Designing a minibinder against an archaeal universal stress protein

The starting design is a 66-residue minibinder that lays its third strand alongside a strand of the target, an archaeal universal stress protein. All structures and binding outcomes here are predictions from modeled complexes, not measurements.

Target sequence: MYDTILLPTDGSEAAADAAVHAFSHARRYDATVHVLSVVELSSGLGLADRDSEKVEQLRAERAGAAEELVEGANDGTADVEITVEVGSPARVITDYAARIGADLAVMSTHARSGAGRFLFGSVTERVIQDSNTPVLAVQRE

Starting binder: DDLEIEFVDEDLKDYYDEEEIKKKVKEAMEILYPADEDDFKGAELINGKLFLVFEKDGYRQALQIN

Computed backbone of the complex, before any changes:
């Protein structure tokens, strides 16, 4: 049913909540979880800076954070791939989901739960609008 | 227990096939295992997309179905 799960992460505690849900599904259905961390370039950085030593260090830090997230959420039974990309978060997520053929994207939100409605952050809203991959949104009550 | 579909906005019933939504809810419970009928809170339109909303164990989960 669902063989490929995309788990975008920014390293936050909310991302950890989404990871728990993604790995629970992956364990049940033998799916692969693709953990994707996006390094967003600040304004003023050009294409030449993508390969700079500073960006390489940031990639390594994000990979390490992603590994710790996986260790905390994955009991060792699910297949995991960790990827760090550089770019605009929503575009990177949307393009990556299409590239891997993701069946589901599990995303956390920080939106307040007033009145019983979900409020999505801008990255999640853009992914929902732009991607053909269904989203599972997770929010701590 | 028979599954009943509750729409946050009652007018949504006129735009969606309720039998198809019931099928989607049953599939969602498999995806969100061990979620069940008591955890299902309703169908909600968010950013022009239909989501099935579940609440369990201190979390709200919304699964996009279109």
């Amino acid at each position: 049913m669902y063989d490929t799960i995309l788990l975008p992460t920014d390293g936050s505690e909310a991302a950890a909540d989404a990871a728990v849900h993604a790995f629970s599904h992956a364990r049940r259905y033998d799916a692969t979880v693709h953990v994707l961390s996006v390094v967003e370039l600040s304004s003023g950085l050009g294409l030449a800076d993508r390969d700079s030593e500073k960006v390489e260090q940031l990639r390594a830090e994000r990979a390490g954070a992603a590994e710790e997230l996986v260790e905390g959420a994955n009991d060792g039974t699910a297949d995991v791939e960790i990827t760090v990309e550089v770019g605009s978060p929503a575009r990177v997520i949307t393009d990556y989901a299409a590239r891997i053929g993701a069946d589901l994207a599990v995303m956390s939100t920080h939106a307040r739960s007033g009145a019983g409605r979900f409020l999505f952050g801008s990255v999640t809203e853009r992914v929902i609008q732009d991607s053909n991959t269904p989203v599972l949104a997770v929010q701590r009550e | 227990d028979d599954l009943e579909i509750e729409f946050v906005d009652e007018d949504l019933k006129d735009y969606y096939d309720e039998e198809e939504i019931k099928k989607k809810v049953k599939e969602a419970m498999e995806i969100l295992y061990p979620a069940d009928e008591d955890d299902f809170k309703g169908a909600e339109l968010i950013n022009g997309k239909l989501f099935l909303v579940f609440e369990k164990d201190g979390y709200r989960q919304a699964l996009q179905i279109n």

Binder residues G58, K60's predecessor aside, anchor nothing alone: the backbones of G58, R60, A62 and Q64 together hydrogen-bond to target E141, Q139, A137 and V135. On one side, the binder's sheet covers target F118, F120 and I128. On the other, its second helix meets target H25, R28 and Y29. Each round makes swaps in the parent sequence, the best binder so far, and only an improvement is carried forward.

Round 1 makes I31→V, I46→P and Y59→E. Binder I31 touches target Y2, I46 covers target F118 and F120, and Y59 hydrogen-bonds to target D17 and R140. Should the binder carry these swaps, its predicted affinity falls sharply. No reliable bound arrangement emerges. Proline may disrupt the strand, and glutamate may repel target D17.

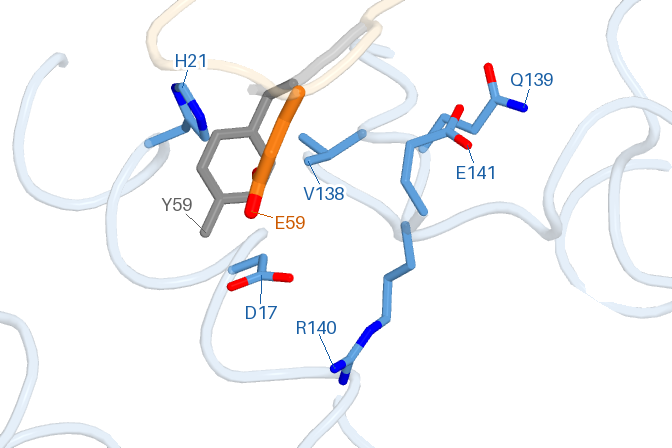
Y59→E near target D17, H21 and R140, with the old side chain gray, the new one orange and target residues blue. Only one of the repeated predictions is pictured each time, with dashes for its possible hydrogen bonds; the discussion ignores those that don't recur across predictions.

Round 2 makes V8→F, E44→Q and R60→K. V8 grazes target R117, E44 rests against it, and R60 hydrogen-bonds to the target's G116 backbone. With these installed, the model gives a superior binder, which becomes the parent sequence. F8 lies against target G116 and R117, Q44 bonds to the target's F118 backbone, and K60 to that of G114, G116 and R117. All three engage one loop and may share the credit. Lysine's compact charged tip plausibly suits its backbone oxygens.

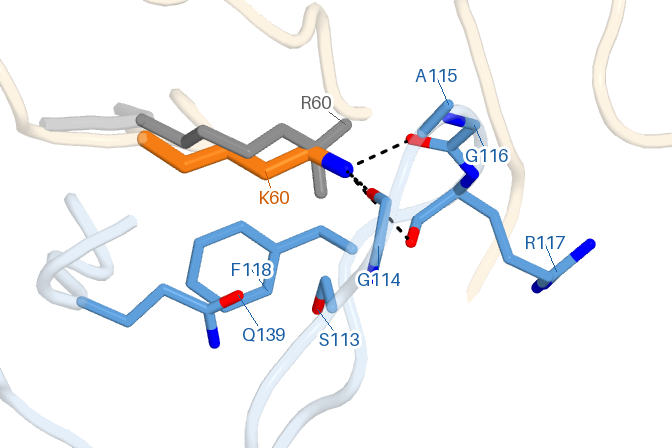
R60→K beside target G114, G116, R117 and F118.

Round 3 makes E30→W, F51→Y and K60→L. E30 bonds through its backbone to target Y29, F51 covers target F120, I128 and V135, and K60 holds the loop. Predicted affinity turns out much lower. W30 meets target R28, but Y51 leaves target F120 and L60 cannot hydrogen-bond to the loop, a likely cost.

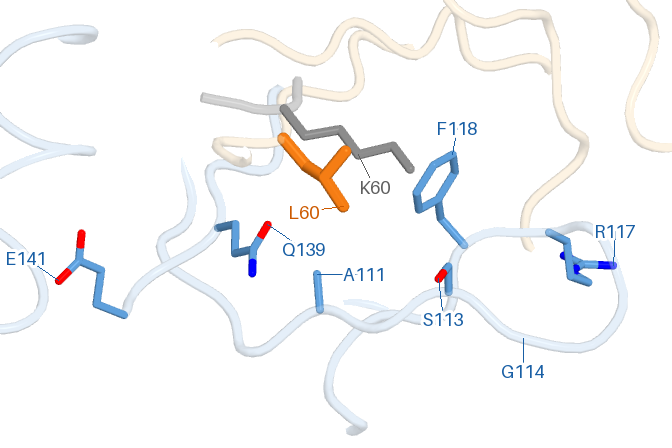
K60→L near target G114, R117, F118 and Q139.

Round 4 makes F51→Y, E55→D and Q61→A. F51 occupies its hydrophobic patch, E55 sits near the like-charged target E141, and Q61 touches target H21. The thing to know about this set is that it weakens the modeled interaction. Y51 keeps its partners, D55 keeps the unfavorable charge, and A61 hardly reaches the target. Lost bulk or a hydroxyl in greasy surroundings could be responsible.

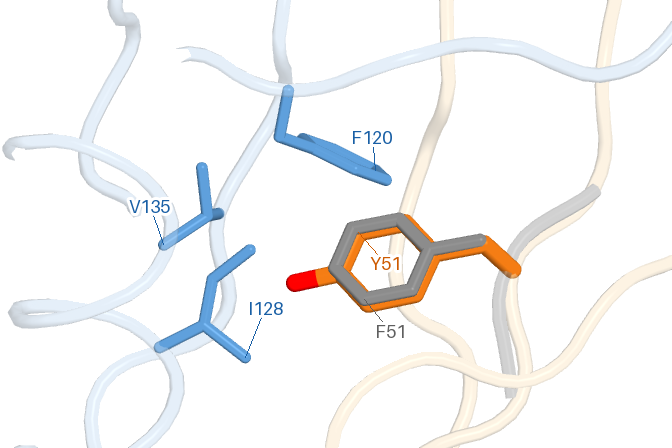
F51→Y among target F120, I128 and V135.

Round 5 makes D38→E, K41→V and I65→M, at positions without lasting target contact. Should the binder carry them, its expected affinity holds about steady, so the parent sequence stays. Only V41 reaches the target, at G116, apparently to little effect.

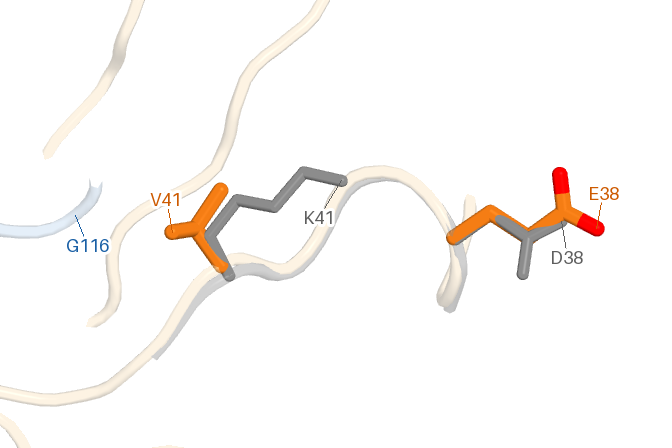
K41→V and D38→E, shown with target G116.

Round 6 makes K49→Y, K60→D and Q64→P. K49 bonds to the target's I128 backbone, K60 to the loop, and Q64 to target V135. With these installed, the binder is predicted to be far inferior. Y49 loses its hydrogen bond. D60 gains a salt bridge to target R112 but releases the loop and approaches the like-charged E141. Proline lacks a backbone NH, which probably explains the lost strand pairing at binder position 64.

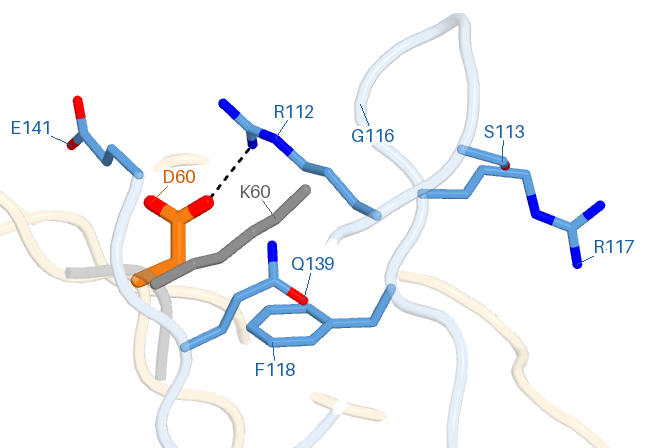
K60→D near target R112, F118 and E141.

Round 7 makes L32→M, Q44→H and Y59→F. L32 touches target L136, Q44 bonds to target F118, and Y59 to target D17. Computed affinity turns out lower. M32 keeps its contact, H44 largely withdraws, and F59 stays in place without a hydrogen bond. Either missing polar link could matter.

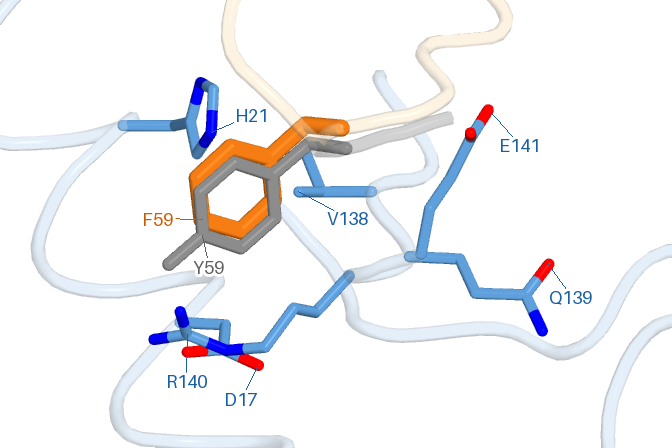
Y59→F beside target D17, H21, V138 and R140.

Round 8 makes A62→Y, L63→F and Q64→L. A62 faces target F118 and F120, L63 touches target L136, and Q64 meets target P134 and V135. This combination greatly weakens the predicted interaction. Strand pairing survives and F63 adds target L104 and P134, but L64 loses glutamine's side-chain bond and binder F8 leaves the loop. Tyrosine may crowd a space suited to alanine.

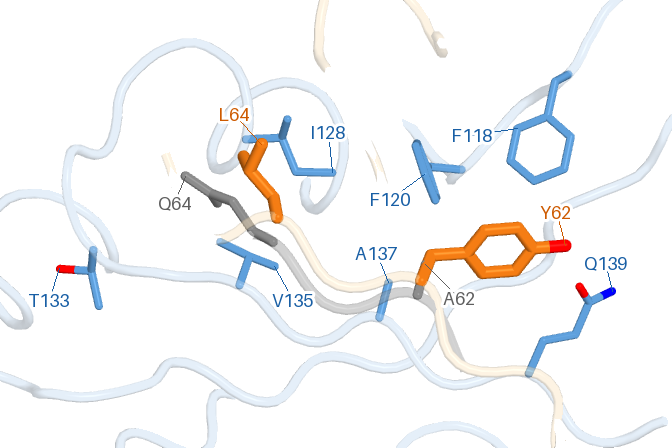
A62→Y and Q64→L near target F118, F120, V135 and A137.

Round 9 makes E6→V, A43→V and Q61→I. E6 and A43 have no lasting target contact, while Q61 touches target H21. Should the binder carry these, its predicted affinity rises, and it becomes the parent sequence. I61 keeps target H21 and adds L136. A branched hydrophobic residue suits both a strand and this surface, although the valines, still out of contact, may help indirectly.

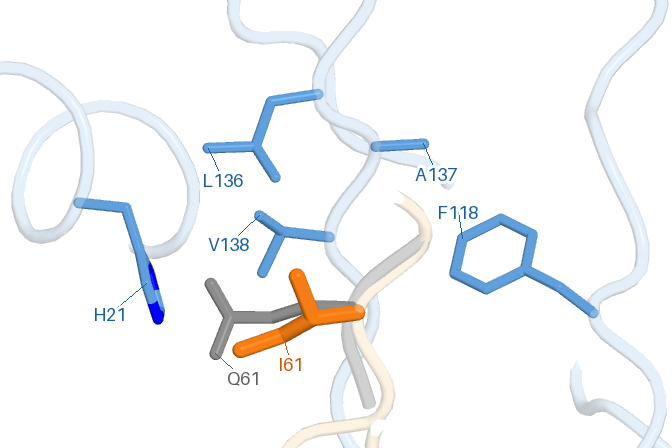
Q61→I beside target H21 and L136.

Round 10 makes D17→S, N47→A and Y59→I. The binder's own D17 is off the interface, N47 bonds to the target's E125 backbone, and Y59 spans target D17, H21, V138 and R140. With these installed, the modeled binder proves inferior. A47 loses its bond and I59 touches only target R140, suggesting that reach and polarity both count.

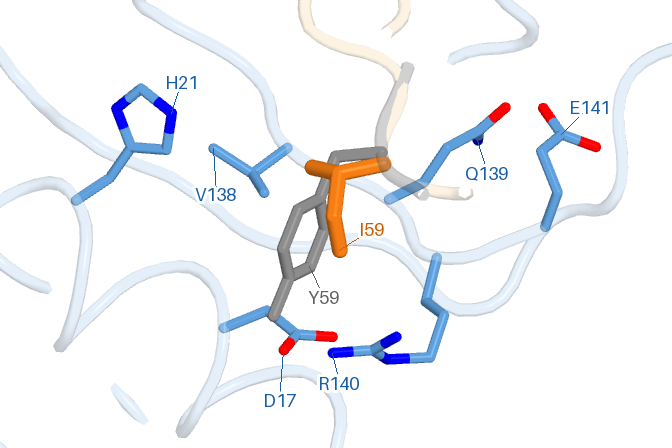
Y59→I near target D17, H21 and R140.

Round 11 makes E4→K, I46→L and Y59→I. E4 is off the interface, I46 touches target F120, and Y59 bonds to target D17 and R140. Expected affinity turns out lower. L46 adds target E125 and I128, but binder N47 loses its contacts and I59 forms no hydrogen bonds, the likelier problem.

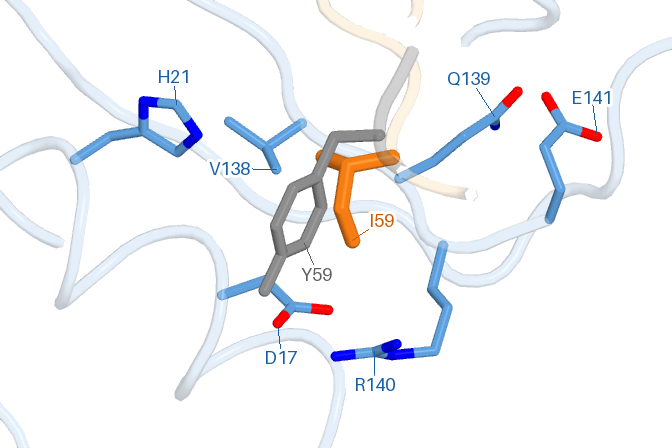
Y59→I with target D17, V138 and R140.

Round 12 makes K26→Y, Y33→G and I46→L. K26 is off the interface, Y33 rests on target R28, and I46 on target F120. These swaps leave the predicted interaction about the same, and are not kept. G33 all but releases target R28, while L46 again spreads to E125 and I128. Both appear tolerable, unless their effects cancel.

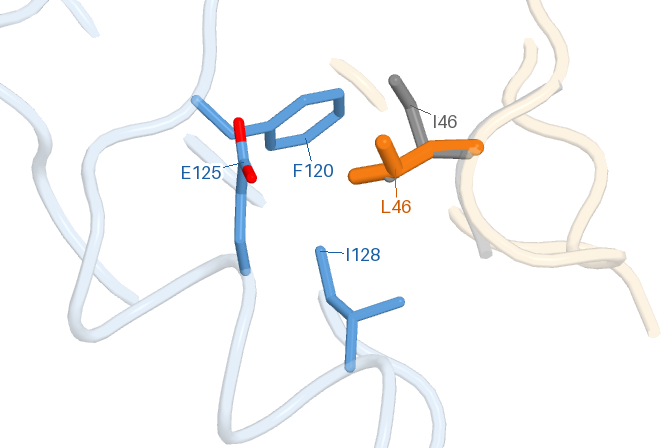
I46→L beside target F120, E125 and I128.

Round 13 makes F40→Y, I46→L and Y59→I. F40 has no lasting target contact, I46 meets target F120, and Y59 links target D17 and R140. Should the binder carry these, its computed affinity drops steeply. L46 spreads as before and I59 retains only target R140. Y40 stays off the target, so contacts do not readily explain the larger drop.

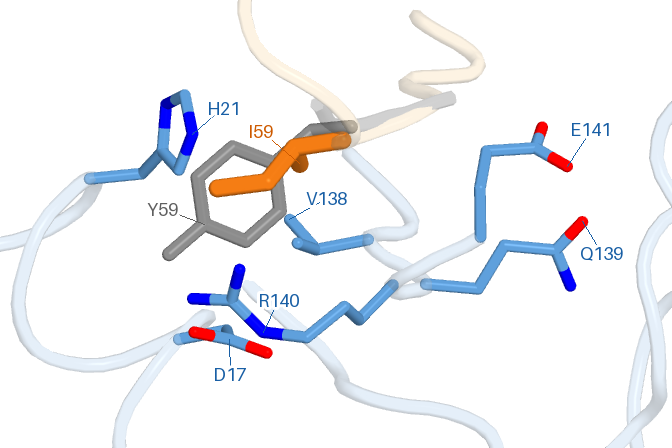
Y59→I alongside target D17, H21, V138 and R140.

Round 14 makes K49→R, Y59→W and A62→M. K49 bonds to target I128, Y59 to target D17 and R140, and A62 touches target F118 and F120. With these installed, the prediction is an inferior binder. R49 adds a bond to target Q129, but W59 forms no hydrogen bonds and M62 loses target F118. A larger ring seemingly cannot replace tyrosine's hydroxyl.

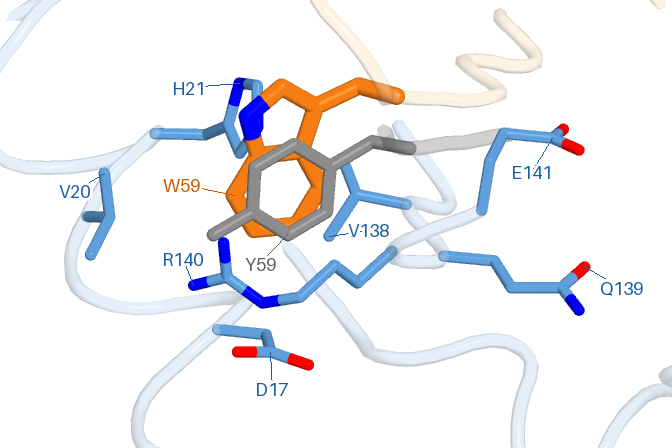
Y59→W near target D17, H21, Q139 and R140.

Round 15 makes L32→H, K60→L and Q64→W. L32 skims target L136, K60 holds the loop, and Q64's side chain bonds to target V135. Modeled affinity turns out lower. H32 bonds to target Y2 and W64 lies along target N132 to P134, but these gains apparently fail to repay the side-chain bonds lost at binder positions 60 and 64.

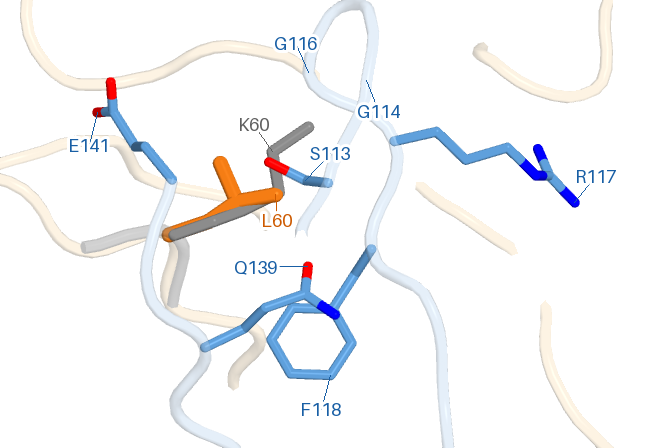
K60→L with target G114, G116, R117 and F118.

Round 16 makes F40→Y, Y59→I and K60→R. F40 is off the interface, Y59 bonds to target D17 and R140, and K60 to the loop backbone. Together they greatly weaken the predicted interaction. Y40 remains out of contact, I59 scarcely reaches the target, and R60 bonds to target S113 in place of lysine's partners. Positive charge alone is probably insufficient here.

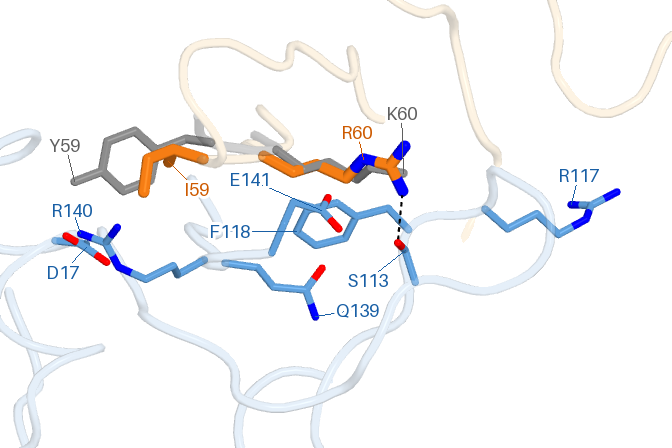
K60→R and Y59→I near target D17, S113, F118 and R140.

Round 17 makes D9→L, L32→K and I61→K. D9 grazes target R117, L32 skims target L136, and I61 touches target H21 and L136. Should the binder carry these, its expected affinity falls sharply. L9 meets target R117 as binder F8 loses it, K32's backbone bonds to target Y2, and K61 trades target L136 for V138. Charges probably sit poorly around that leucine.

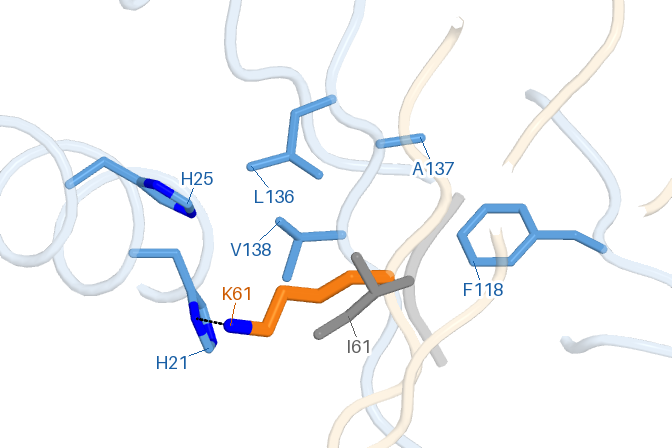
I61→K near target H21, L136 and V138.

Round 18 makes F8→E, D9→R and E55→P. F8 lies against target G116 and R117, D9 grazes R117, and E55 touches target E141. With these installed, the modeled binder proves far inferior. E8 and P55 make only glancing contact, and R9 none that lasts. Losing the ring, placing arginine near arginine and putting proline in a strand could each contribute.

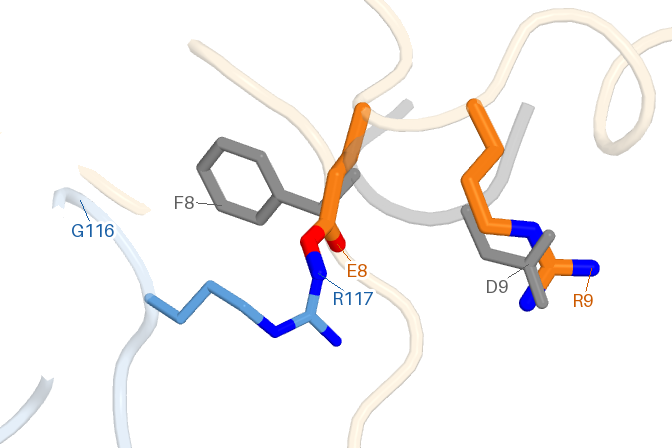
F8→E and D9→R near target G116 and R117.

Round 19 makes I31→N, Q44→Y and N47→S. I31 touches target Y2, Q44 bonds to target F118, and N47 meets target E125 and Q129. Predicted affinity turns out much lower. S47 still bonds to target E125, but N31 leaves target Y2 and Y44 only brushes target G116. A loosened hold on the loop is a likely cause.

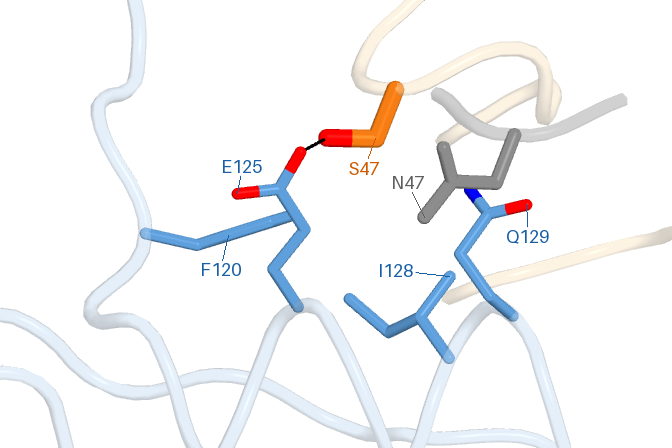
N47→S near target E125 and Q129.

The best design comes from round 9 and carries E6→V, V8→F, A43→V, E44→Q, R60→K and Q61→I. It is predicted to bind far better than the start, with a confidently modeled interface.

Final binder: DDLEIVFFDEDLKDYYDEEEIKKKVKEAMEILYPADEDDFKGVQLINGKLFLVFEKDGYKIALQIN

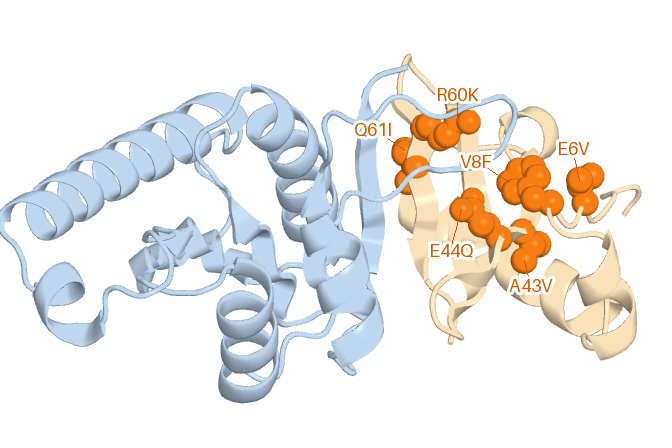
The final complex, with the target pale blue, the binder pale orange and side chains that differ from the start as orange spheres.

Because swaps come in groups, preferences at single positions remain inferences. The predictions favor an unbroken binder strand paired with target V135 to E141, with small A62 facing target F118 and F120, hydrophobic I61 against target H21 and L136, and Q64 bonding to target V135. They favor holding the target's G114 to F118 loop with aromatic F8 and the hydrogen-bonding side chains of Q44 and K60. Binder Y59 supplies both a ring and a hydroxyl for target D17, H21 and R140, while F51 and an aliphatic residue at 46 cover target F120. They disfavor proline in the strands, charge at binder position 61, bulk at 62, and giving up the hydrogen bonds of Q44, Y59, K60 or Q64 for more hydrophobic contact.